# Nanobody variants against an Mrr-like domain protein

The target is the restriction system protein Mrr-like N-terminal domain-containing protein from Lactobacillaceae.

Target sequence: MSGFAKMTTYKKEEFLEKEILNYLQKIHQPATRTQIAEYLVKNTDSIPNDSLKYVTSKKTGREYVPFMNRLSFAITSLRKAQLIDHPKRGTTVLTKLGQDINPDNEKYIHKLVMKGWAKL

Starting nanobody, numbered sequentially along the chain: QVKLEESGGGSVQAGGSLRLSCAASGHTASRIAMGWFRQVPGKEREGVARIIPRFSYTWYADSVRDRFTISQDNAKNTVYLQMNSLKLEDTAIYYCTLAGMRFDGKLTEERVWGQGTQVTVSS

The two are predicted to dock like this:
């Protein structure tokens, strides 16, 4: 079992897409990006406990949290797949499809994400 | 702000080849999906080719399948359209487009279009 830190960028996004769906299906209520991030870091063995630390960008000199960027890409991909929605700013909820999907069906989730991004 | 610049257009005889390039410049977005569209004046813009690298996904319109190839070079922030066996009906203005994420205080979705490059195929 590979740790999250060893995953490629795309594998990190795939992993997070699944884990976000698992979490939202478990809590049956809206969540903020921060709530999702804190839960996943606390409760997912493959994610380092210090994943919410700030680092400094070599390109811009600004501080950011790399995990939050990967999470934001995963959340956006799930919205493109119509598995989640943002009924108000900063809040994520499951759609009907997101409530019904099996998060372990990774091929189907990835197909929906691909389809969502293919609508150029 | 991100800009897309197409190049490589021009005039070519039927049966010939051209390679279009689309370079991204300015504030660099994470490029998730890219594509080419074309438009004959007076008609609707139509999709030609699309690429989504994460999924190794490519798509082509039936009219260009097996003649055109889309590819990308991440190091140069450039997407290409290789056009072989060109036909008179391929004459059009070709536009590249990008769908991605841009950081401006937070990550935001964006869709960007180039200004277009003319391709003219003559007999």
């Amino acid at each position: 079992m590979s740790g999250f830190a060893k995953m490629t960028t795309y594998k990190k996004e795939e992993f997070l897409e699944k884990e976000i769906l698992n979490y939202l299906q478990k809590i049956h209520q809206p969540a903020t990006r921060t709530q999702i991030a804190e839960y996943l870091v606390k409760n997912t063995d493959s994610i380092p406990n210090d994943s919410l630390k700030y680092v400094t960008s070599k390109k811009t000199g600004r501080e950011y949290v790399p995990f939050m960027n990967r999470l934001s890409f995963a959340i956006t991909s799930l919205r493109k797949a119509q598995l989640i929605d943002h009924p108000k700013r900063g809040t994520t909820v499951l759609t009907k499809l997101g409530q019904d999907i099996n998060p372990d069906n990774e091929k189907y989730i990835h197909k929906l994400v691909m389809k969502g991004w293919a609508k150029l | 702000q991100v800009k897309l610049e197409e190049s490589g257009g021009g005039s070519v005889q039927a049966g010939g080849s051209l390679r279009l390039s689309c370079a991204a410049s300015g504030h660099t977005a994470s490029r998730i999906a890219m594509g080419w569209f074309r438009q004959v004046p007076g008609k609707e813009r139509e999709g030609v080719a699309r690429i989504i690298p994460r999924f190794s996904y490519t798509w082509y319109a039936d009219s260009v399948r097996d003649r055109f190839t889309i590819s990308q070079d991440n190091a140069k922030n450039t997407v290409y359209l290789q056009m072989n066996s060109l036909k008179l009906e391929d004459t059009a203005i070709y536009y590249c487009t990008l769908a991605g994420m841009r950081f401006d205080g937070k990550l935001t979705e964006e869709r960007v279009w180039g200004q277009g490059t003319q391709v003219t195929v003559s007999s």

Every structure and binding effect described here is computed, and none has been measured.

## Phe55Lys

Phe55Lys, in the binder's CDR2, makes predicted binding much weaker than in the starting design. The phenylalanine ring rests against target His110, Val113 and Met114, whereas the lysine variant cannot be placed reliably. A charged side chain probably suits this largely nonpolar helix face poorly.

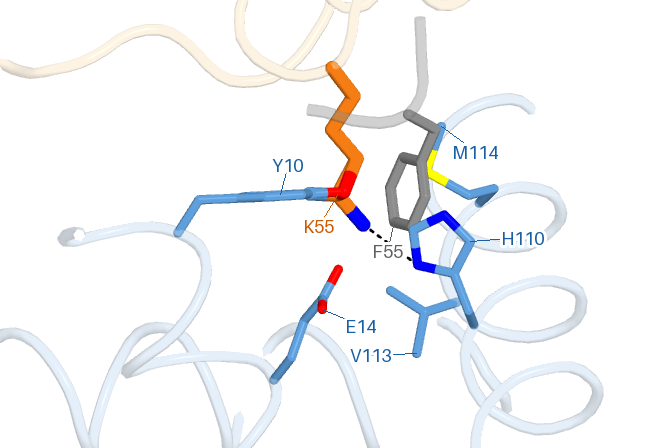
Phe55Lys, with the old side chain in gray, the new one in orange, and target residues including His110, Val113 and Met114 in blue. Dashes in these pictures mark polar contacts in a single prediction; only those that persist from model to model count as bonds in the text.

## Arg54His

The calculation strongly disfavors Arg54His in CDR2. Binder Arg54 lies against target Tyr10 and forms salt bridges with Glu13 and Glu17. With histidine, no dependable binding arrangement emerges. Being shorter and mostly neutral, it is presumably a poor partner for these glutamates.

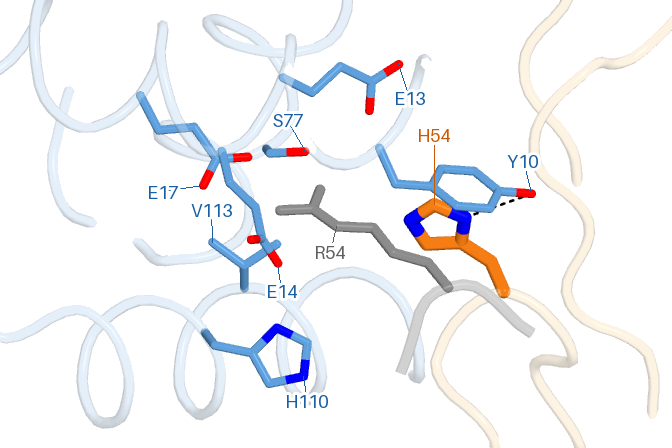
Arg54His near target Tyr10, Glu13, Glu14 and Glu17.

## Ala33Val

With Ala33Val in CDR1, predicted binding is weaker. Alanine touches target Leu120, and valine keeps that contact while also reaching Trp117. The added contact does not explain the loss, although a branched side chain may be awkward to accommodate here.

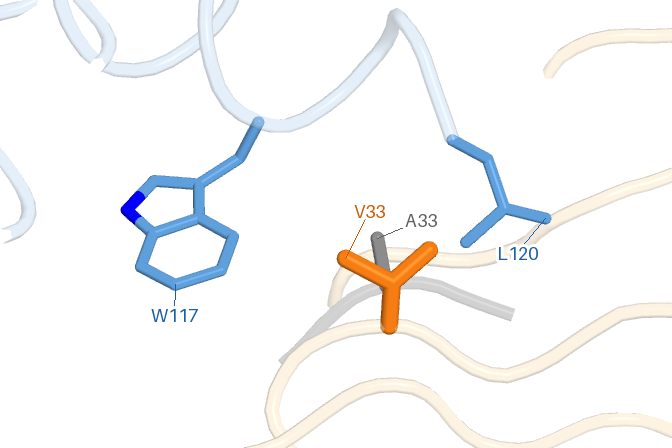
Ala33Val beside target Trp117 and Leu120.

## Gly100Thr

Gly100Thr in CDR3 is disfavored by the calculation. Glycine only grazes target Trp117, and threonine makes no consistent contact with the target. The cost may arise within the loop, since glycine allows backbone shapes that other residues adopt with difficulty.

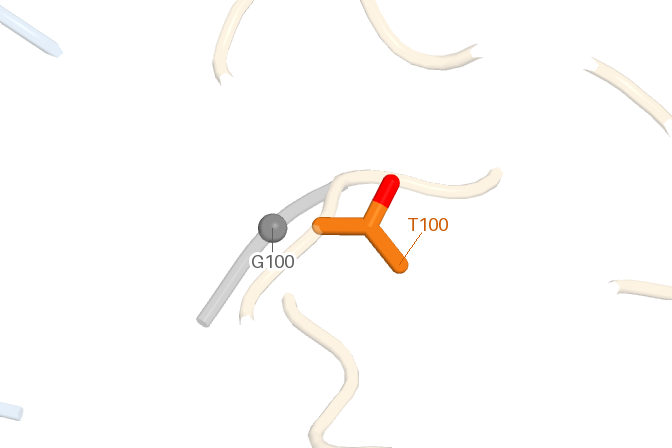
Gly100Thr, with no target residue near enough to be drawn.

## Arg54Pro

Predicted binding is far weaker with Arg54Pro in CDR2. Proline touches target Tyr10 and Trp117 but cannot form arginine's salt bridges, and the binder shifts. Binder Ser30 leaves target Phe73, and binder Ile32 and Ile52 leave target Trp117. Binder Met101 and Phe103 gain contacts with target Trp117 and Ser72, respectively, apparently too little to compensate.

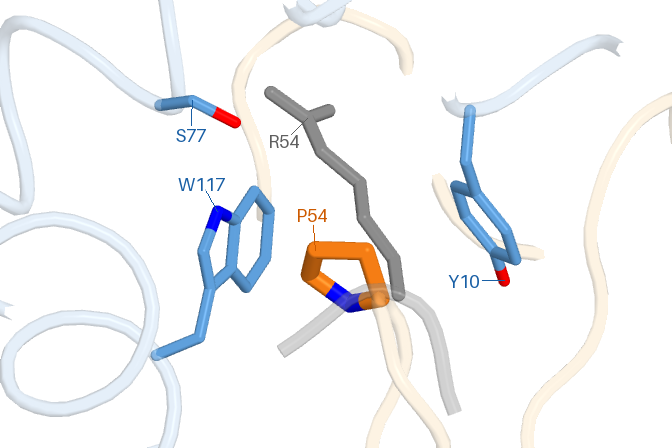
Arg54Pro with target Tyr10, Ser77 and Trp117, the old binder overlaid on the new pose.

## Ala99Ile

Ala99Ile in CDR3 gives weaker predicted binding. Alanine sits against target Trp117, while isoleucine meets Leu120 instead, and binder Met101 loses its contact with target Thr76. The larger side chain may not fit where the methyl group does, disturbing the nearby loop.

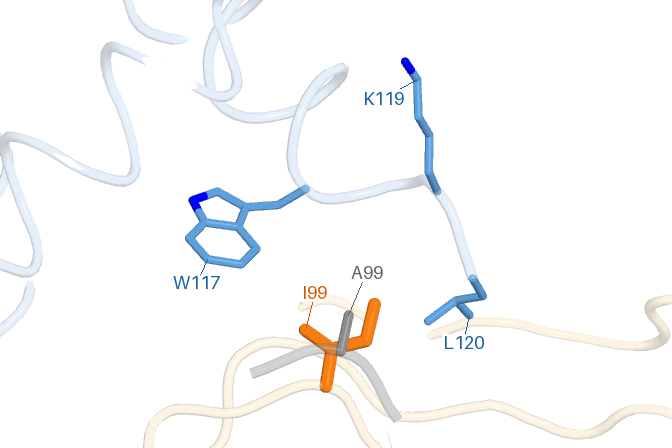
Ala99Ile alongside target Trp117, Lys119 and Leu120.

## Tyr57His

The CDR2 change Tyr57His is heavily disfavored by the calculation. Tyrosine spans target Met114 and Ala118, but histidine reaches only Met114. The smaller, more polar ring probably covers this nonpolar surface less well. Elsewhere, target Leu120 trades side-chain packing with binder Arg111 for packing with Ile32, binder Leu107 leaves target Asn69, and binder Lys106 moves away from the similarly charged target Arg89.

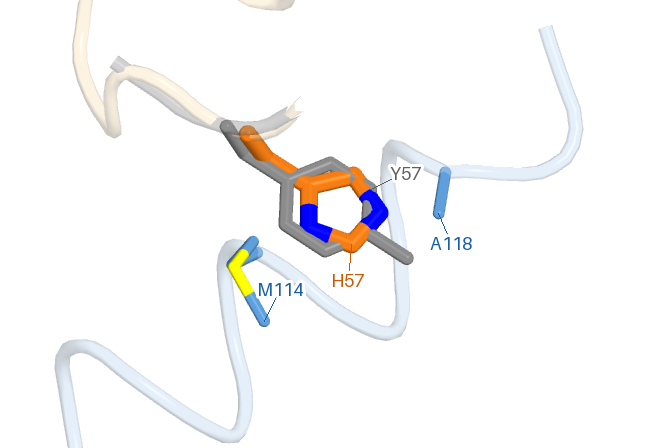
Tyr57His next to target Met114 and Ala118.

## Phe55Leu

Phe55Leu in CDR2 leaves predicted binding much weaker. Leucine is hydrophobic like phenylalanine, yet the modelled complex becomes uncertain. Hydrophobicity alone thus seems insufficient for target His110, Val113 and Met114, which may need the broad, flat face of a ring.

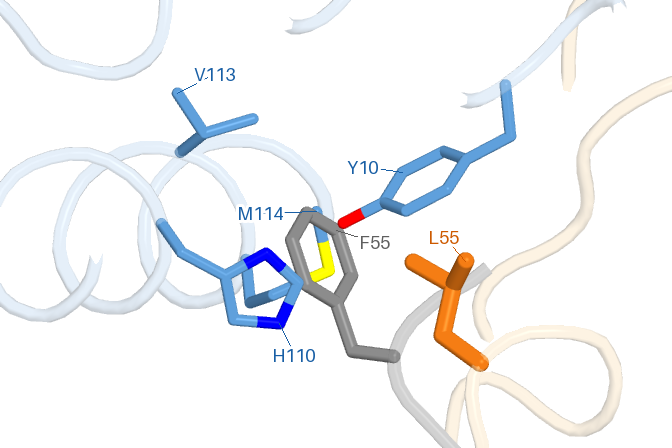
Phe55Leu with target Tyr10, His110, Val113 and Met114.

## Arg54Lys

The calculation disfavors Arg54Lys in CDR2. Lysine retains the contact with target Tyr10 and the salt bridge to Glu13, but loses the bridge to Glu17. The penalty is smaller than with histidine or proline, suggesting that positive charge matters and that arginine's wider guanidinium group spans the glutamates better.

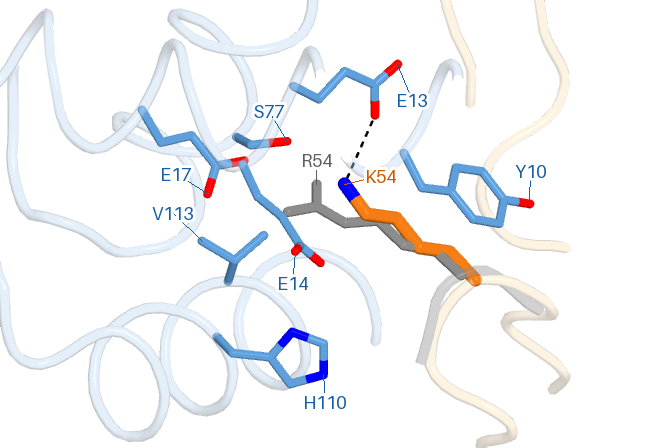
Arg54Lys among target residues including Tyr10, Glu13 and Glu17.

## Phe55Met

For Phe55Met in CDR2, predicted binding is far weaker. The variant has no trustworthy placement, so new contacts cannot be assigned. Like lysine and leucine, flexible methionine does not substitute for phenylalanine, which points to a need for the ring's shape against target His110, Val113 and Met114.

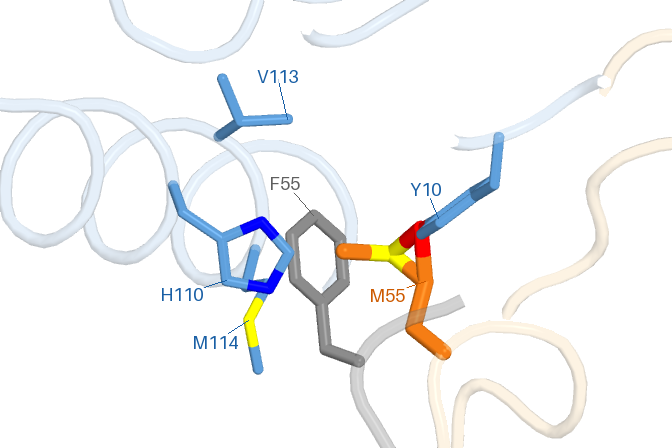
Phe55Met near target Tyr10, His110, Val113 and Met114.

## Glu109Trp

Glu109Trp in CDR3 is strongly disfavored by the calculation. Glutamate touches target Thr76 and pairs with the positive charges of Arg79 and Lys80. Tryptophan instead lies against target Trp117 and Leu120, while binder Arg50 gains a hydrogen bond to the backbone of that leucine. The new contacts seemingly cannot replace the lost salt bridges, and the bulk may add a cost of its own.

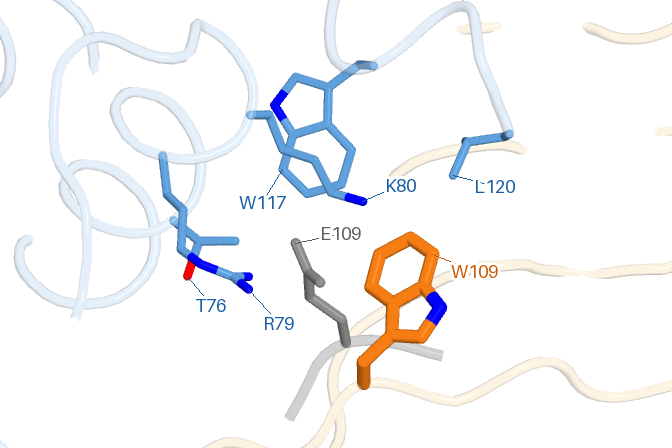
Glu109Trp with target Thr76, Arg79, Lys80, Trp117 and Leu120.

## Ser30Arg

Ser30Arg in CDR1 makes predicted binding stronger, and this variant replaces the start as the working design. Serine contacts only target Phe73. Arginine keeps that contact, extends to Tyr10 and forms a salt bridge with Glu13. It also approaches the positive charge of target Arg70, but the added packing and charge pairing appear to outweigh any repulsion.

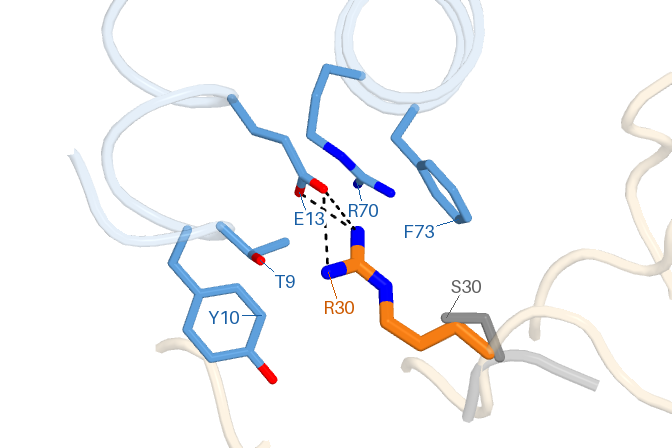
Ser30Arg near target Tyr10, Glu13, Arg70 and Phe73.

## Arg111Asp

Added to the working design, Arg111Asp in CDR3 is favored by the calculation and is carried forward with Ser30Arg. Arginine rests on target Leu120, whereas aspartate has no lasting target contact, so the benefit is probably indirect.

Binder Arg50 moves its hydrogen bond from the backbone of target Ala118 to that of Trp117. Binder Trp59 now meets target Leu120, and binder Arg102 hydrogen bonds to target Ser72. In exchange, binder Ala33 and Met101 lose contact with target Leu120 and Phe73, respectively. Which of these rearrangements matters most is unclear.

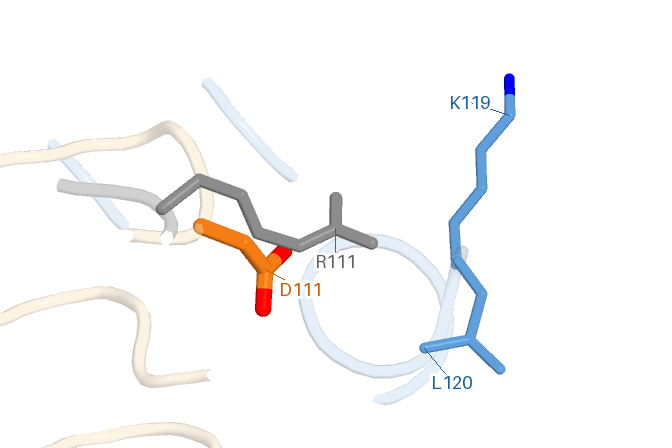
Arg111Asp with target Lys119 and Leu120.

## Ile52Leu

Ile52Leu in CDR2 gives weaker predicted binding than the Ser30Arg/Arg111Asp working design. Leucine keeps isoleucine's contacts with target Trp117 and Ala118 and adds Met114, but the hydrogen bond from binder Arg102 to target Ser72 disappears. Moving the side chain's branch point may alter how the binder is seated.

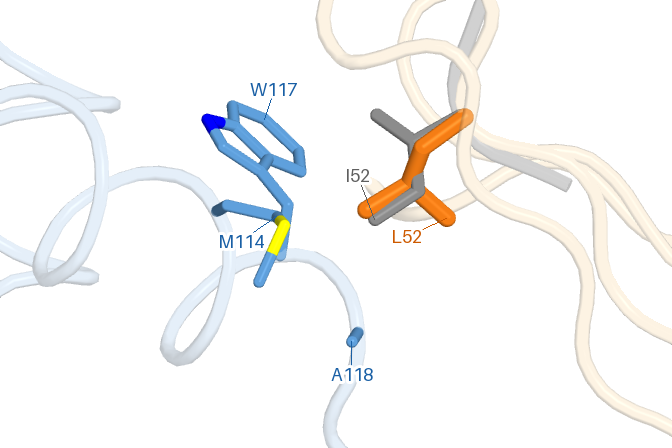
Ile52Leu beside target Met114, Trp117 and Ala118.

## Gly100Ile

The calculation heavily disfavors Gly100Ile in CDR3. Glycine lightly brushes target Phe73 and Trp117, while isoleucine finds no stable partner. Target Trp117 loses its contacts with binder Ala33 and Ile52 and its backbone hydrogen bond from binder Arg50. Binder Arg54, Phe55 and Met101 gain contacts with target Ser77, Trp117 and Phe73, respectively. As with threonine, a branched side chain here plausibly distorts the loop.

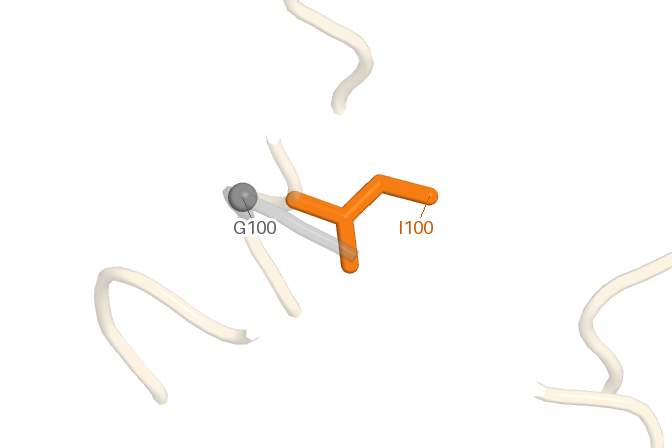
Gly100Ile with the old binder overlaid on the new pose and no target residue close enough to draw.

## Leu107Phe

Predicted binding is weaker with Leu107Phe in CDR3. Leucine lies against target Phe73 and Thr76, whereas phenylalanine contacts Asn69, Ser72 and Phe73. Binder Met101 picks up target Phe73 and Thr76, and binder Glu109 pairs with target Lys80. However, binder Ile32 leaves target Phe73, and binder Ala33 and Arg50 lose their hold on target Trp117. The larger ring may gain local contacts at the expense of more useful ones.

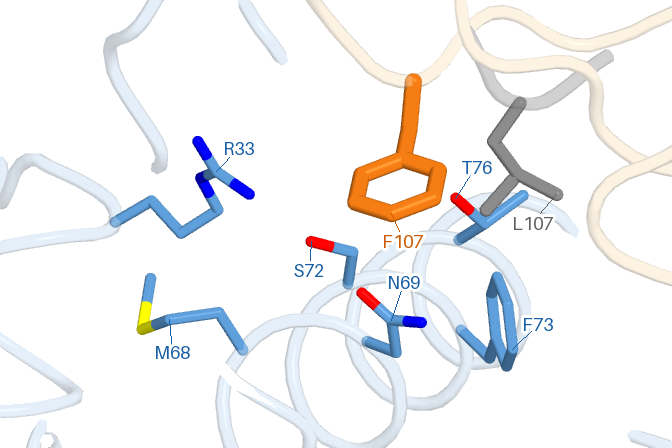
Leu107Phe near target Asn69, Ser72, Phe73 and Thr76.

## Ala99Leu

Ala99Leu in CDR3 is strongly disfavored by the calculation. Both side chains touch target Trp117, but with leucine that tryptophan loses its contact with binder Ala33 and its hydrogen bond from binder Arg50. Binder Arg54 trades a salt bridge with target Glu14 for a hydrogen bond to Ser77, while binder Met101 and Glu109 gain target Phe73 and Lys80, respectively. Together with the isoleucine variant, this suggests little room at position 99.

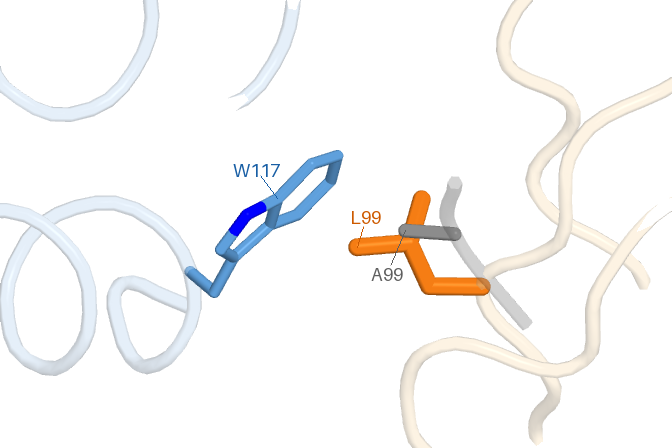
Ala99Leu beside target Trp117.

## Ser30Arg/Arg111Asp

The best design overall is Ser30Arg/Arg111Asp. Its predicted binding is far stronger than that of the start, and its interface is modelled with confidence.

Final sequence: QVKLEESGGGSVQAGGSLRLSCAASGHTARRIAMGWFRQVPGKEREGVARIIPRFSYTWYADSVRDRFTISQDNAKNTVYLQMNSLKLEDTAIYYCTLAGMRFDGKLTEEDVWGQGTQVTVSS

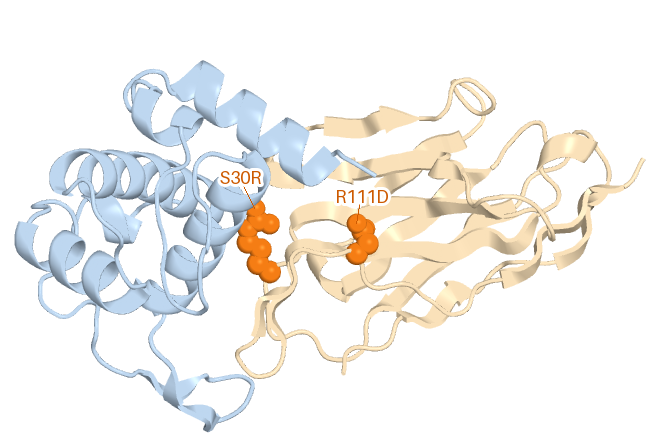
The whole final complex, with the target in pale blue, the binder in pale orange and the Ser30Arg/Arg111Asp side chains as orange spheres.

## What this target wants from a binder

The predictions favor a close nonpolar fit along the target's C-terminal helix and tail. Binder Phe55 covers target His110, Val113 and Met114, and binder Tyr57 covers target Met114 and Ala118, with both rings preferred to every replacement tried. Binder Ile32, Ala33, Ile52 and Ala99 surround target Trp117, whose backbone accepts a hydrogen bond from binder Arg50. Binder Phe37 and Trp59 meet target Leu120, and binder Leu107 rests on target Phe73 and Thr76.

At the target's acidic patch of Glu13, Glu14 and Glu17, the calculation favors arginine at binder positions 30 and 54. It prefers glutamate to tryptophan at binder position 109, near target Arg79 and Lys80, and aspartate to arginine at 111, apparently for indirect reasons.

The predictions argue against replacing binder Phe55 or Arg54, shrinking Tyr57, or enlarging Ala33, Ala99 or Gly100. Even mild hydrophobic swaps at 52 and 107 are disfavored, so touching more of the target does not by itself strengthen predicted binding.